Editing a minibinder against a bacterial GntR family regulator

The target is a bacterial transcriptional regulator of the GntR family.

Target sequence: MESSKRPVLYKKASKDLLTKIQSGVWAVGDNLPSEAQLCEMLQVSRQTIRHALQHLQEAGYIHRQQGAATRVISTSSPRKFSQSFNSLGEILNYPRNTYRKNHIEEYVECDVQLQKLLDAPIGSAWYHIGAVRLEEESNLRLAWTDIYILQQFAKLTQNKNHGQHMVYAQIEEEYGVSMAKADVEIYASTFSKLHADLLGVEVGSPCLVVVRKYYDKDGQPFEVTLTQHPEHRYTFKMSLRSSNTENN

Starting binder: MSEIEKLKKEFKKVIKKLGKGKDSSEAKELMKKLQKFIDSTDDEDDKIQAGSLMQKLEKALRRQ

The two are predicted to dock like this:
């Protein structure tokens, strides 16, 4: 038999262990069996197990500590909740394995404070949704989001499964709006007490804020979202590729 | 009418008076009521809604 490549073996072991974590053999908060026990279970070397565990830790499923048992911290990786900026859909959409639970729904008028955020006339009529974004399998709270839509679109919040779909996409589909442009701003901030308590983080801890502003073909904003992500629960990733030029 | 709905009703009255430049004492009293409600309820949705009202009151008072 040709010798198996070491990276292939540890990835297979990592997948086997992850399957057990995801199936509930080990729940969040449980300790995994020792490395020796895992070697026996999977019939692989200790080096293969150590590499597999390192892979699962880097993906955010377990926490390893020298001299202590390895503990399951998530059945879904918080580090997998990342957003690629390679396409419009990748910039605007959240991963399919997340959903929103709405906690605040209210009619608002654009005032002086909202004007900068909404890029809209003072007095214009909007609907505000305040919501937590959760991972489907774990119900881990990933972020708090404030969503503002034009008041005429408010009824979409009454749709079944509203929280499983992107709001701008529901507006396009149900009201025939064509999005012509989206502006995305990203900046650092800190958590207020309300949102820190809700998300299980320290008051004043770092948060990554993502603002998305959606404009129709007439240049009118129809949706603005402001989402606050705790450190370590959201990663923005970008892969930029050189293209060959015809004039090389 | 639920307690959170009563507090929301009171909030609308208080925020309107603050917008007219009226005395802030009612807003400060409402913040105390909201904090007491937050401390006593087991309902997380109620905590989030009451907490949001408190943030709005704090913001409005800072503009005074």
């Amino acid at each position: 038999m040709e010798s198996s490549k070491r990276p292939v073996l540890y990835k297979k072991a990592s997948k086997d262990l992850l399957t057990k974590i995801q199936s509930g053999v080990w729940a969040v908060g449980d300790n995994l069996p020792s490395e020796a026990q895992l070697c026996e279970m999977l019939q692989v070397s200790r080096q293969t197990i150590r590499h597999a565990l390192q892979h699962l830790q880097e993906a955010g499923y377990i926490h390893r500590q020298q001299g202590a048992a390895t503990r399951v911290i998530s059945t879904s990786s918080p580090r997998k909740f990342s957003q690629s900026f390679n396409s419009l859909g990748e910039i605007l959409n959240y991963p399919r394995n997340t959903y929103r639970k709405n906690h605040i729904e209210e009619y608002v008028e654009c005032d002086v404070q909202l004007q900068k955020l909404l890029d809209a006339p003072i007095g214009s009529a909007w609907y505000h949704i305040g919501a937590v974004r959760l991972e489907e399998e774990s119900n881990l709270r990933l972020a708090w989001t404030d969503i503002y839509i034009l008041q005429q679109f408010a009824k979409l919040t009454q749709n079944k499964n509203h929280g499983q779909h992107m709001v701008y996409a529901q507006i396009e589909e149900e009201y025939g709006v064509s999005m012509a442009k989206a502006d995305v701003e990203i900046y650092a901030s800190t958590f207020s007490k309300l949102h820190a308590d809700l998300l299980g983080v320290e008051v004043g801890s770092p948060c990554l804020v993502v603002v998305r502003k959606y404009y129709d073909k007439d240049g009118q904003p129809f949706e603005v979202t402001l989402t606050q992500h705790p450190e370590h629960r959201y990663t923005f990733k970008m892969s930029l590729r050189s293209s060959n030029t015809e004039n090389n | 009418m639920s307690e959170i709905e009563k507090l929301k009703k009171e909030f609308k009255k208080v925020i309107k008076k603050l917008g007219k430049g009226k005395d802030s004492s009612e807003a400060k009293e409402l913040m105390k009521k909201l904090q007491k409600f937050i401390d006593s309820t087991d309902d997380e949705d109620d905590k989030i809604q009451a907490g949001s009202l408190m943030q709005k009151l704090e913001k409005a008072l800072r503009r005074q």

All structures and binding effects here are computed predictions, and none has been measured.

Consider E44Q. Relative to the starting binder, our first baseline, predicted affinity is lowered sharply. E44, on the binder's third helix, forms a salt bridge with target R141. Glutamine is about the same size but uncharged, and with it the binder has no reliable placement on the target. That suggests the negative charge itself matters here.

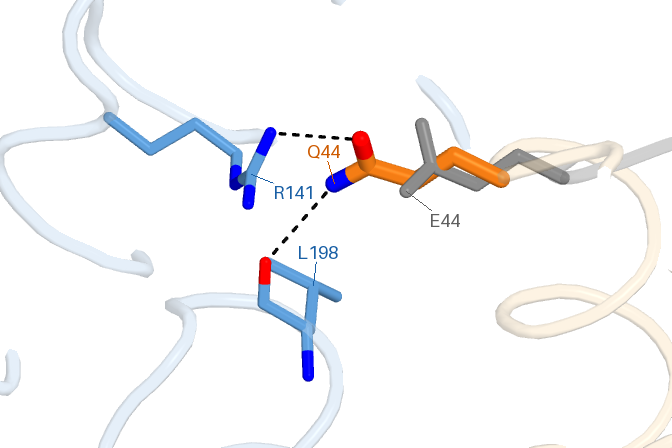
E44Q near target R141 and L198, with the old side chain in gray, the new one in orange and target residues in blue. The close-ups each come from a single predicted structure, whose polar contacts are dashed; the description keeps to bonds found in a majority of the models.

For K56R+R63G, the affinity prediction comes back essentially flat, so the baseline stays. Arginine at 56 preserves the lysine's salt bridge with target E106. Glycine at 63 gives up the arginine's contact with target Q113, which looks dispensable unless the two edits offset each other.

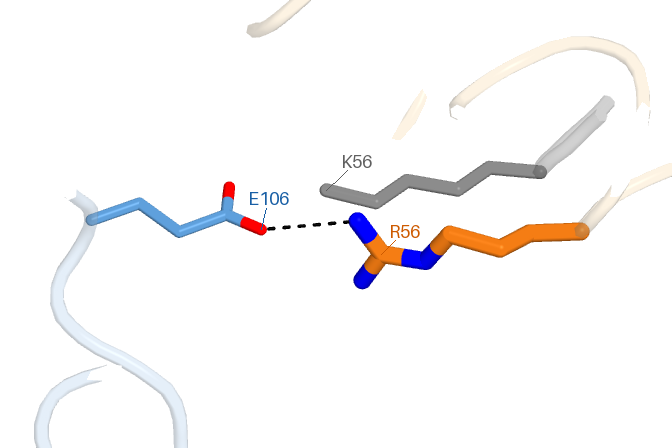
K56R beside target E106.

What happens to predicted binding with E44Y+D45Q is that it goes down. In the baseline, E44 pairs with target R141 and D45 hydrogen-bonds to target H103. The variant's pose is too uncertain to read contacts from. Losing the charge at 44 is a plausible cause, though D45Q may contribute.

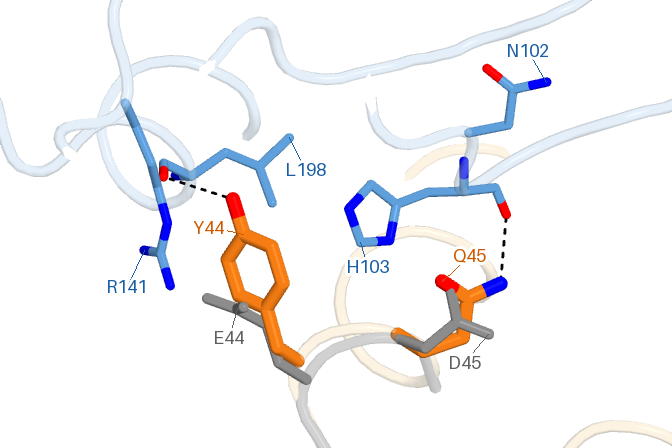
E44Y+D45Q with target N102, H103, R141 and L198.

Take I48D+G51I. Against the baseline, predicted affinity is much lower. Binder I48 rests against target H103, W144 and L198, a largely nonpolar patch where burying an aspartate should be costly. G51 only grazes target L194, and isoleucine could crowd that spot. With no dependable model of the complex, both explanations remain inferences.

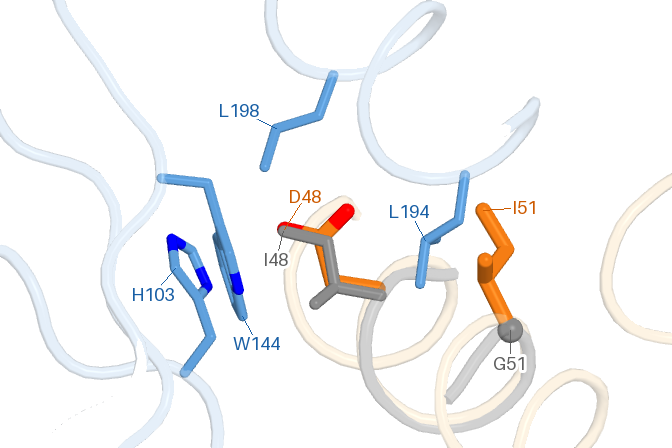
I48D+G51I laid onto the earlier design's pose, with target H103, W144, L194 and L198.

The computed affinity for K59R reads about level with the baseline, which we keep. Lysine and arginine both lie against target Q113, so exchanging one long, positive side chain for another seems to offer nothing new.

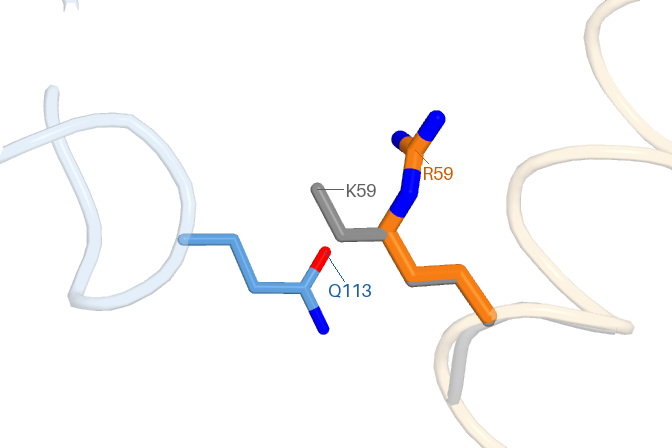
K59R and target Q113, with the old binder laid onto the new pose.

With Q55R, what predicted binding does is fall steeply. Binder Q55 hydrogen-bonds to target S192 while leaning on L194, and the arginine variant finds no convincing pose. Arginine is longer, is positive, and cannot accept a hydrogen bond through its side chain, any of which might spoil the fit.

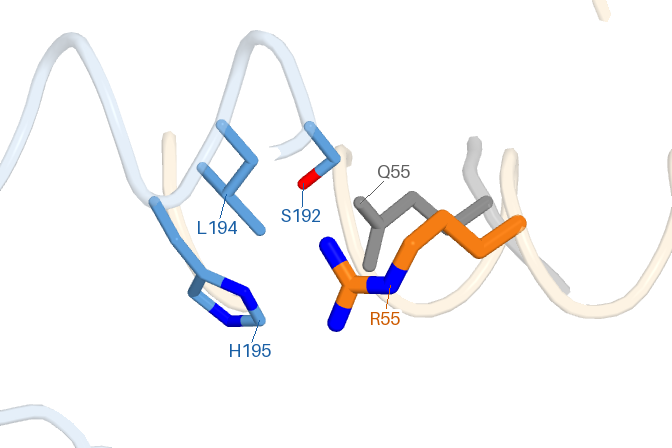
Q55R with target S192, L194 and H195.

Now consider D45H+Q55R. Predicted affinity again sits far below the baseline. The edits replace the binder's hydrogen-bond partners for target H103 and S192, and the resulting pose is unreliable. Since Q55R does comparable damage alone, we learn little about histidine at 45.

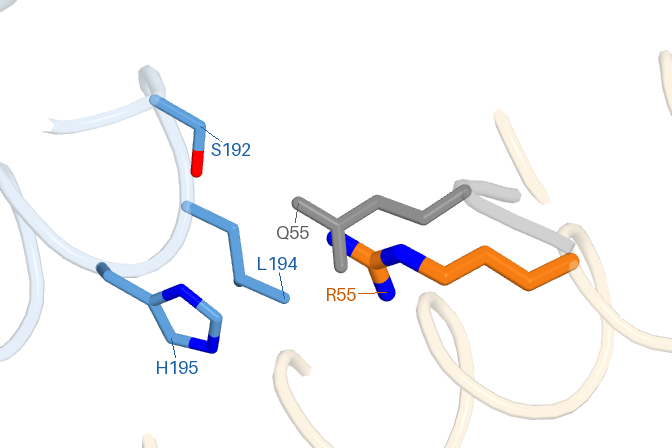
Q55R from this design, with target S192, L194 and H195.

On Q55Y+R63A, the affinity prediction points down. The baseline has Q55 against target S192 and L194 and R63 against Q113, while the variant cannot be placed with confidence. I suspect the bulky tyrosine more, since R63 was removed earlier at little apparent cost, but this design doesn't separate them.

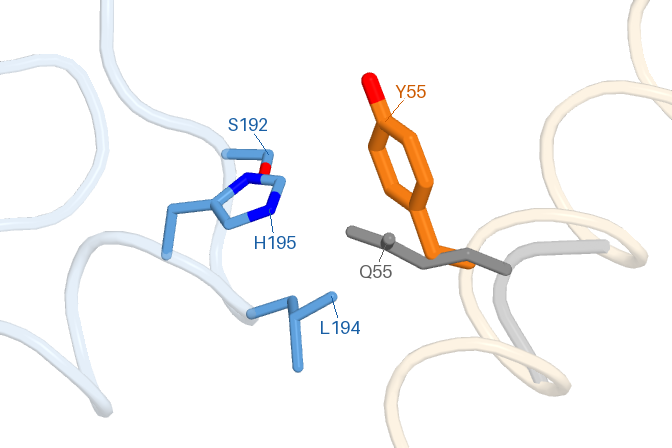
Q55Y with target S192, L194 and H195.

What happens to predicted binding with I48V+Q55E is that it goes up, making this the new baseline. V48 keeps the contacts with target H103, W144 and L198 and adds I104. E55 has glutamine's reach, and retains both the S192 hydrogen bond and the L194 contact. Binder E44 also now touches target H103 and L198. Perhaps the smaller valine lets the helix settle closer, or the carboxylate makes a better hydrogen bond, but neither edit can take the credit alone.

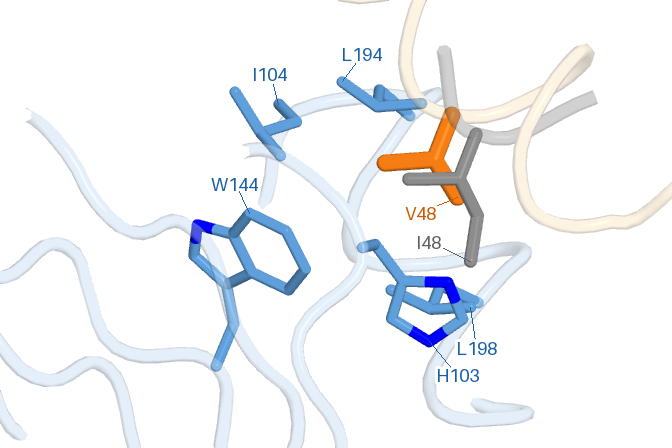
I48V with target H103, I104, W144, L194 and L198.

Consider S52I+R63L. Compared with the new baseline, predicted affinity drops a long way. Binder S52 just brushes target I104 and L194, and R63 at this stage both touches and hydrogen-bonds to Q113. No trustworthy pose emerges after the edits. A branched side chain may be too much for the space at 52, although R63L could share the blame.

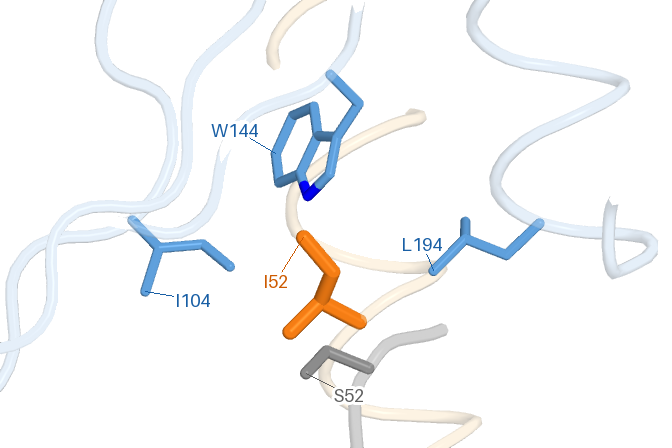
S52I with target I104, W144 and L194.

The predicted affinity for E44K+E55L comes back far down. Lysine puts a positive charge where E44 paired with target R141, and leucine cannot make the hydrogen bond that E55 made to target S192. Either could explain why the binder no longer has a well-defined position.

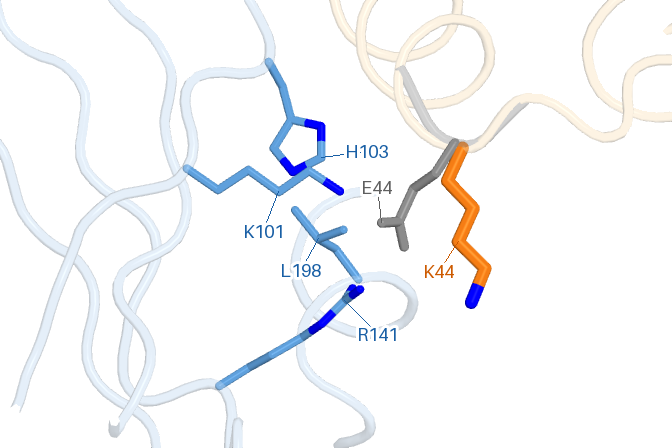
E44K laid onto the earlier design's pose, with target K101, H103, R141 and L198.

With K47R+E55V, binding is predicted to weaken greatly. Binder K47 had only a glancing contact with target L194, whereas E55 engaged both S192 and L194. Neither replacement holds a consistent contact with the target. The short, nonpolar valine is the likelier culprit, because more is given up at 55.

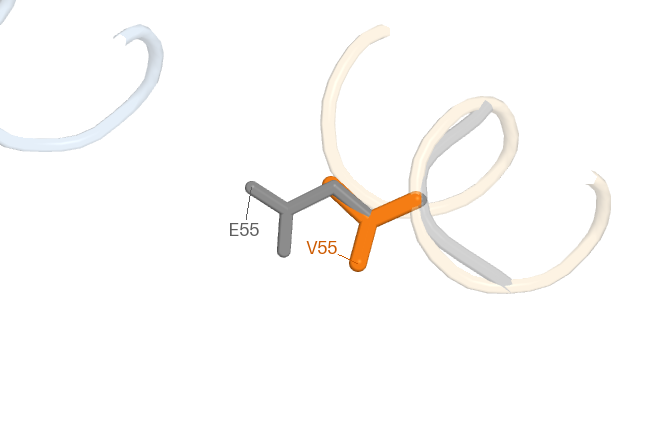
E55V with the old binder laid onto the new pose, and no target residue close enough to draw.

Take V48T+S52D. Relative to the baseline, computed affinity is heavily reduced. Threonine touches the same target residues as valine (H103, I104, W144 and L198), but brings a hydroxyl into that largely nonpolar patch. D52 sits against target I104 more fully than serine did, with its negative charge close to target E106 and D146. Repulsion and the cost of burying a polar group are both plausible, and a contact list can look intact while its chemistry gets worse.

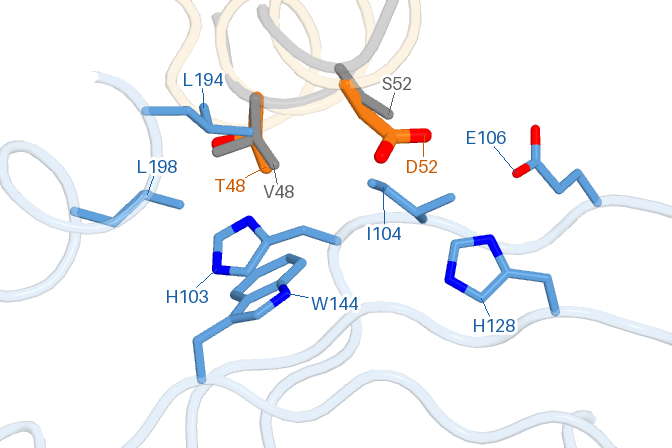
V48T+S52D with target H103, I104, E106, H128, W144, L194 and L198.

For E44Q+S52N, the affinity prediction is down by a wide margin. The edits remove the charge that pairs with target R141 and enlarge the serine beside target I104 and L194, and the pose becomes uncertain. E44Q alone was very costly in the starting binder, so asparagine's share is unclear.

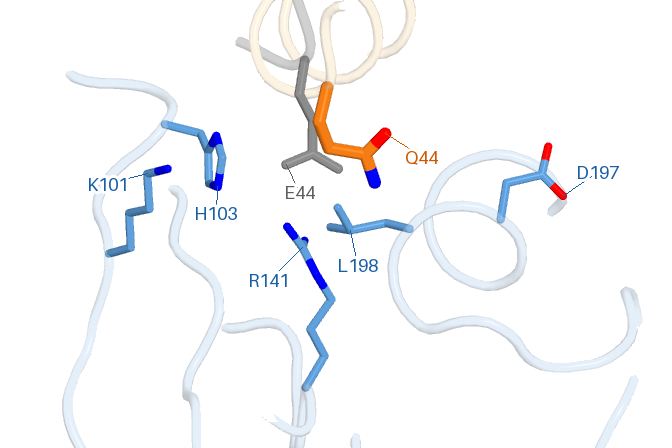
E44Q with target K101, H103, R141, D197 and L198.

What predicted binding does with G51I+E55D is go down sharply. Aspartate keeps the charge at 55 but is one carbon shorter, so it may fall short of target S192. Isoleucine again adds bulk where glycine skimmed target L194. The modelled placement is too doubtful to tell which matters more.

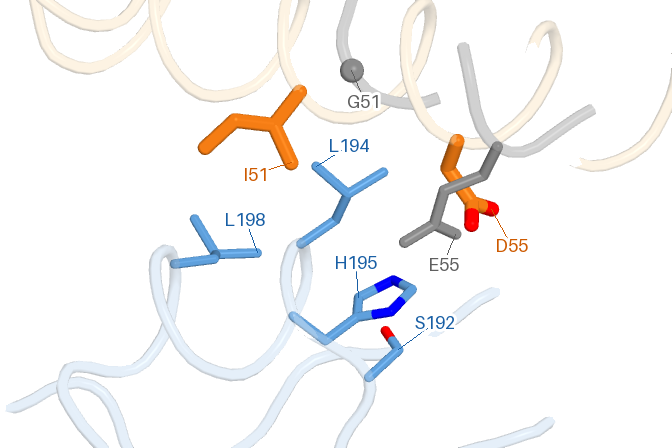
G51I+E55D with target S192, L194, H195 and L198.

Consider K47Y. Relative to the baseline, predicted affinity is raised, and the edit is carried forward. Where lysine hardly reached target L194, tyrosine lies against target K11, L194 and D197 and hydrogen-bonds to D197. As this is a single edit, the gain belongs to it, probably because the ring supplies a broad packing surface and the hydroxyl finds an acceptor.

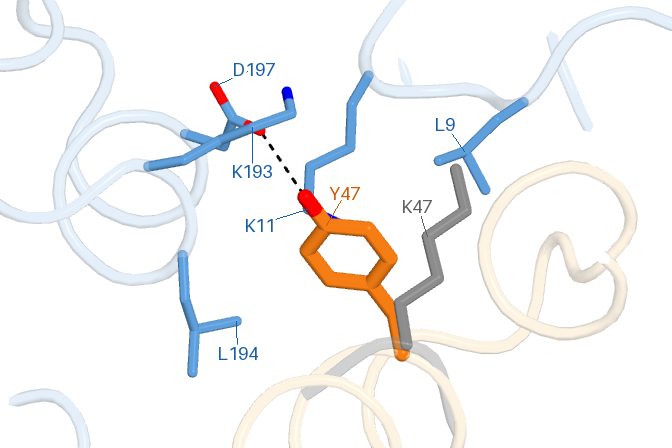
K47Y with target L9, K11, K193, L194 and D197, the old binder laid onto the new pose.

The affinity prediction for D42E+D45T comes back up, so both edits join the baseline. In a binder loop, D42 made faint contacts with target L9, Y10, T48 and H51, and E42 has no lasting partner. T45 keeps the hydrogen bond to target H103 and now nestles against that residue too. Meanwhile binder Y47 loses its packing against target D197, though the hydrogen bond remains. The closer fit at 45 is an appealing explanation, but that edit is not tested alone.

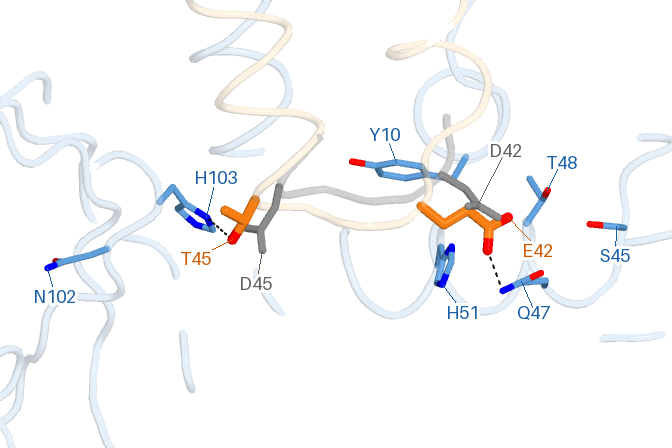
D42E+D45T with target Y10, S45, Q47, T48, H51, N102 and H103.

What happens to predicted binding with S52H+R63A is that it goes down, and the baseline stays. Histidine turns serine's light touch on target I104 into a fuller contact and hydrogen-bonds to E106, while alanine loses the contact with target Q113. The contacts don't readily explain this, since position 52 appears to gain and R63 seemed expendable earlier.

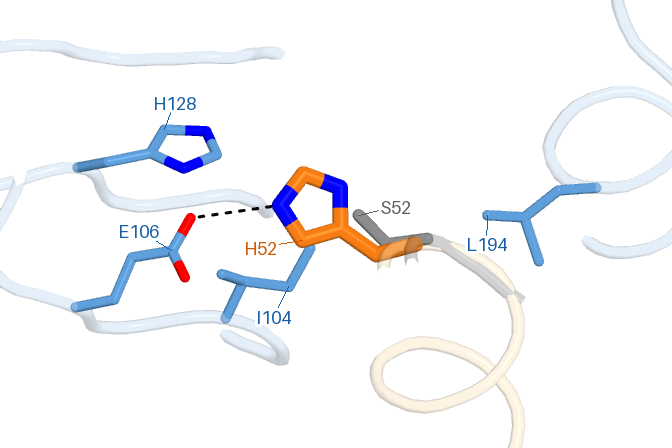
S52H with target I104, E106, H128 and L194.

The best design overall carries D42E+D45T+K47Y+I48V+Q55E. It is predicted to bind far better than the starting binder, and its interface is modelled with confidence.

Final binder: MSEIEKLKKEFKKVIKKLGKGKDSSEAKELMKKLQKFIDSTEDETDYVQAGSLMEKLEKALRRQ

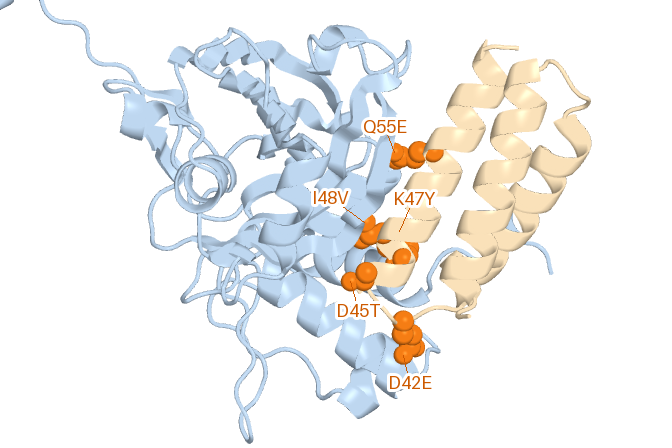
The whole final complex, with the target pale blue, the binder pale orange and the side chains that differ from the start as orange spheres.

The predictions favor a binder whose third helix carries the interface, with a compact nonpolar side chain at 48 against target H103, I104, W144 and L198. Valine serves in the best design, while designs with aspartate or threonine there fare much worse. Position 44 wants glutamate to pair with target R141. Position 55 wants glutamate or glutamine to reach target S192 and rest on L194, and every design with another residue there loses ground.

Around those positions, the predictions favor tyrosine at 47, which in the final model touches target V8 and L194 and hydrogen-bonds to D197. Threonine at 45 hydrogen-bonds to target H103, and Q49, never varied, bonds to that residue's backbone. Lysine or arginine at 56 pairs with target E106. Contacts from 59 and 63 to target Q113 look less important.

The things to avoid, going by these predictions, are losing the negative charge at 44, making 48 polar, putting arginine at 55, and bringing an acidic residue near target E106 and D146 from position 52. Keeping G51 and S52 small also looks prudent, with the caveat that both were only ever enlarged alongside another edit.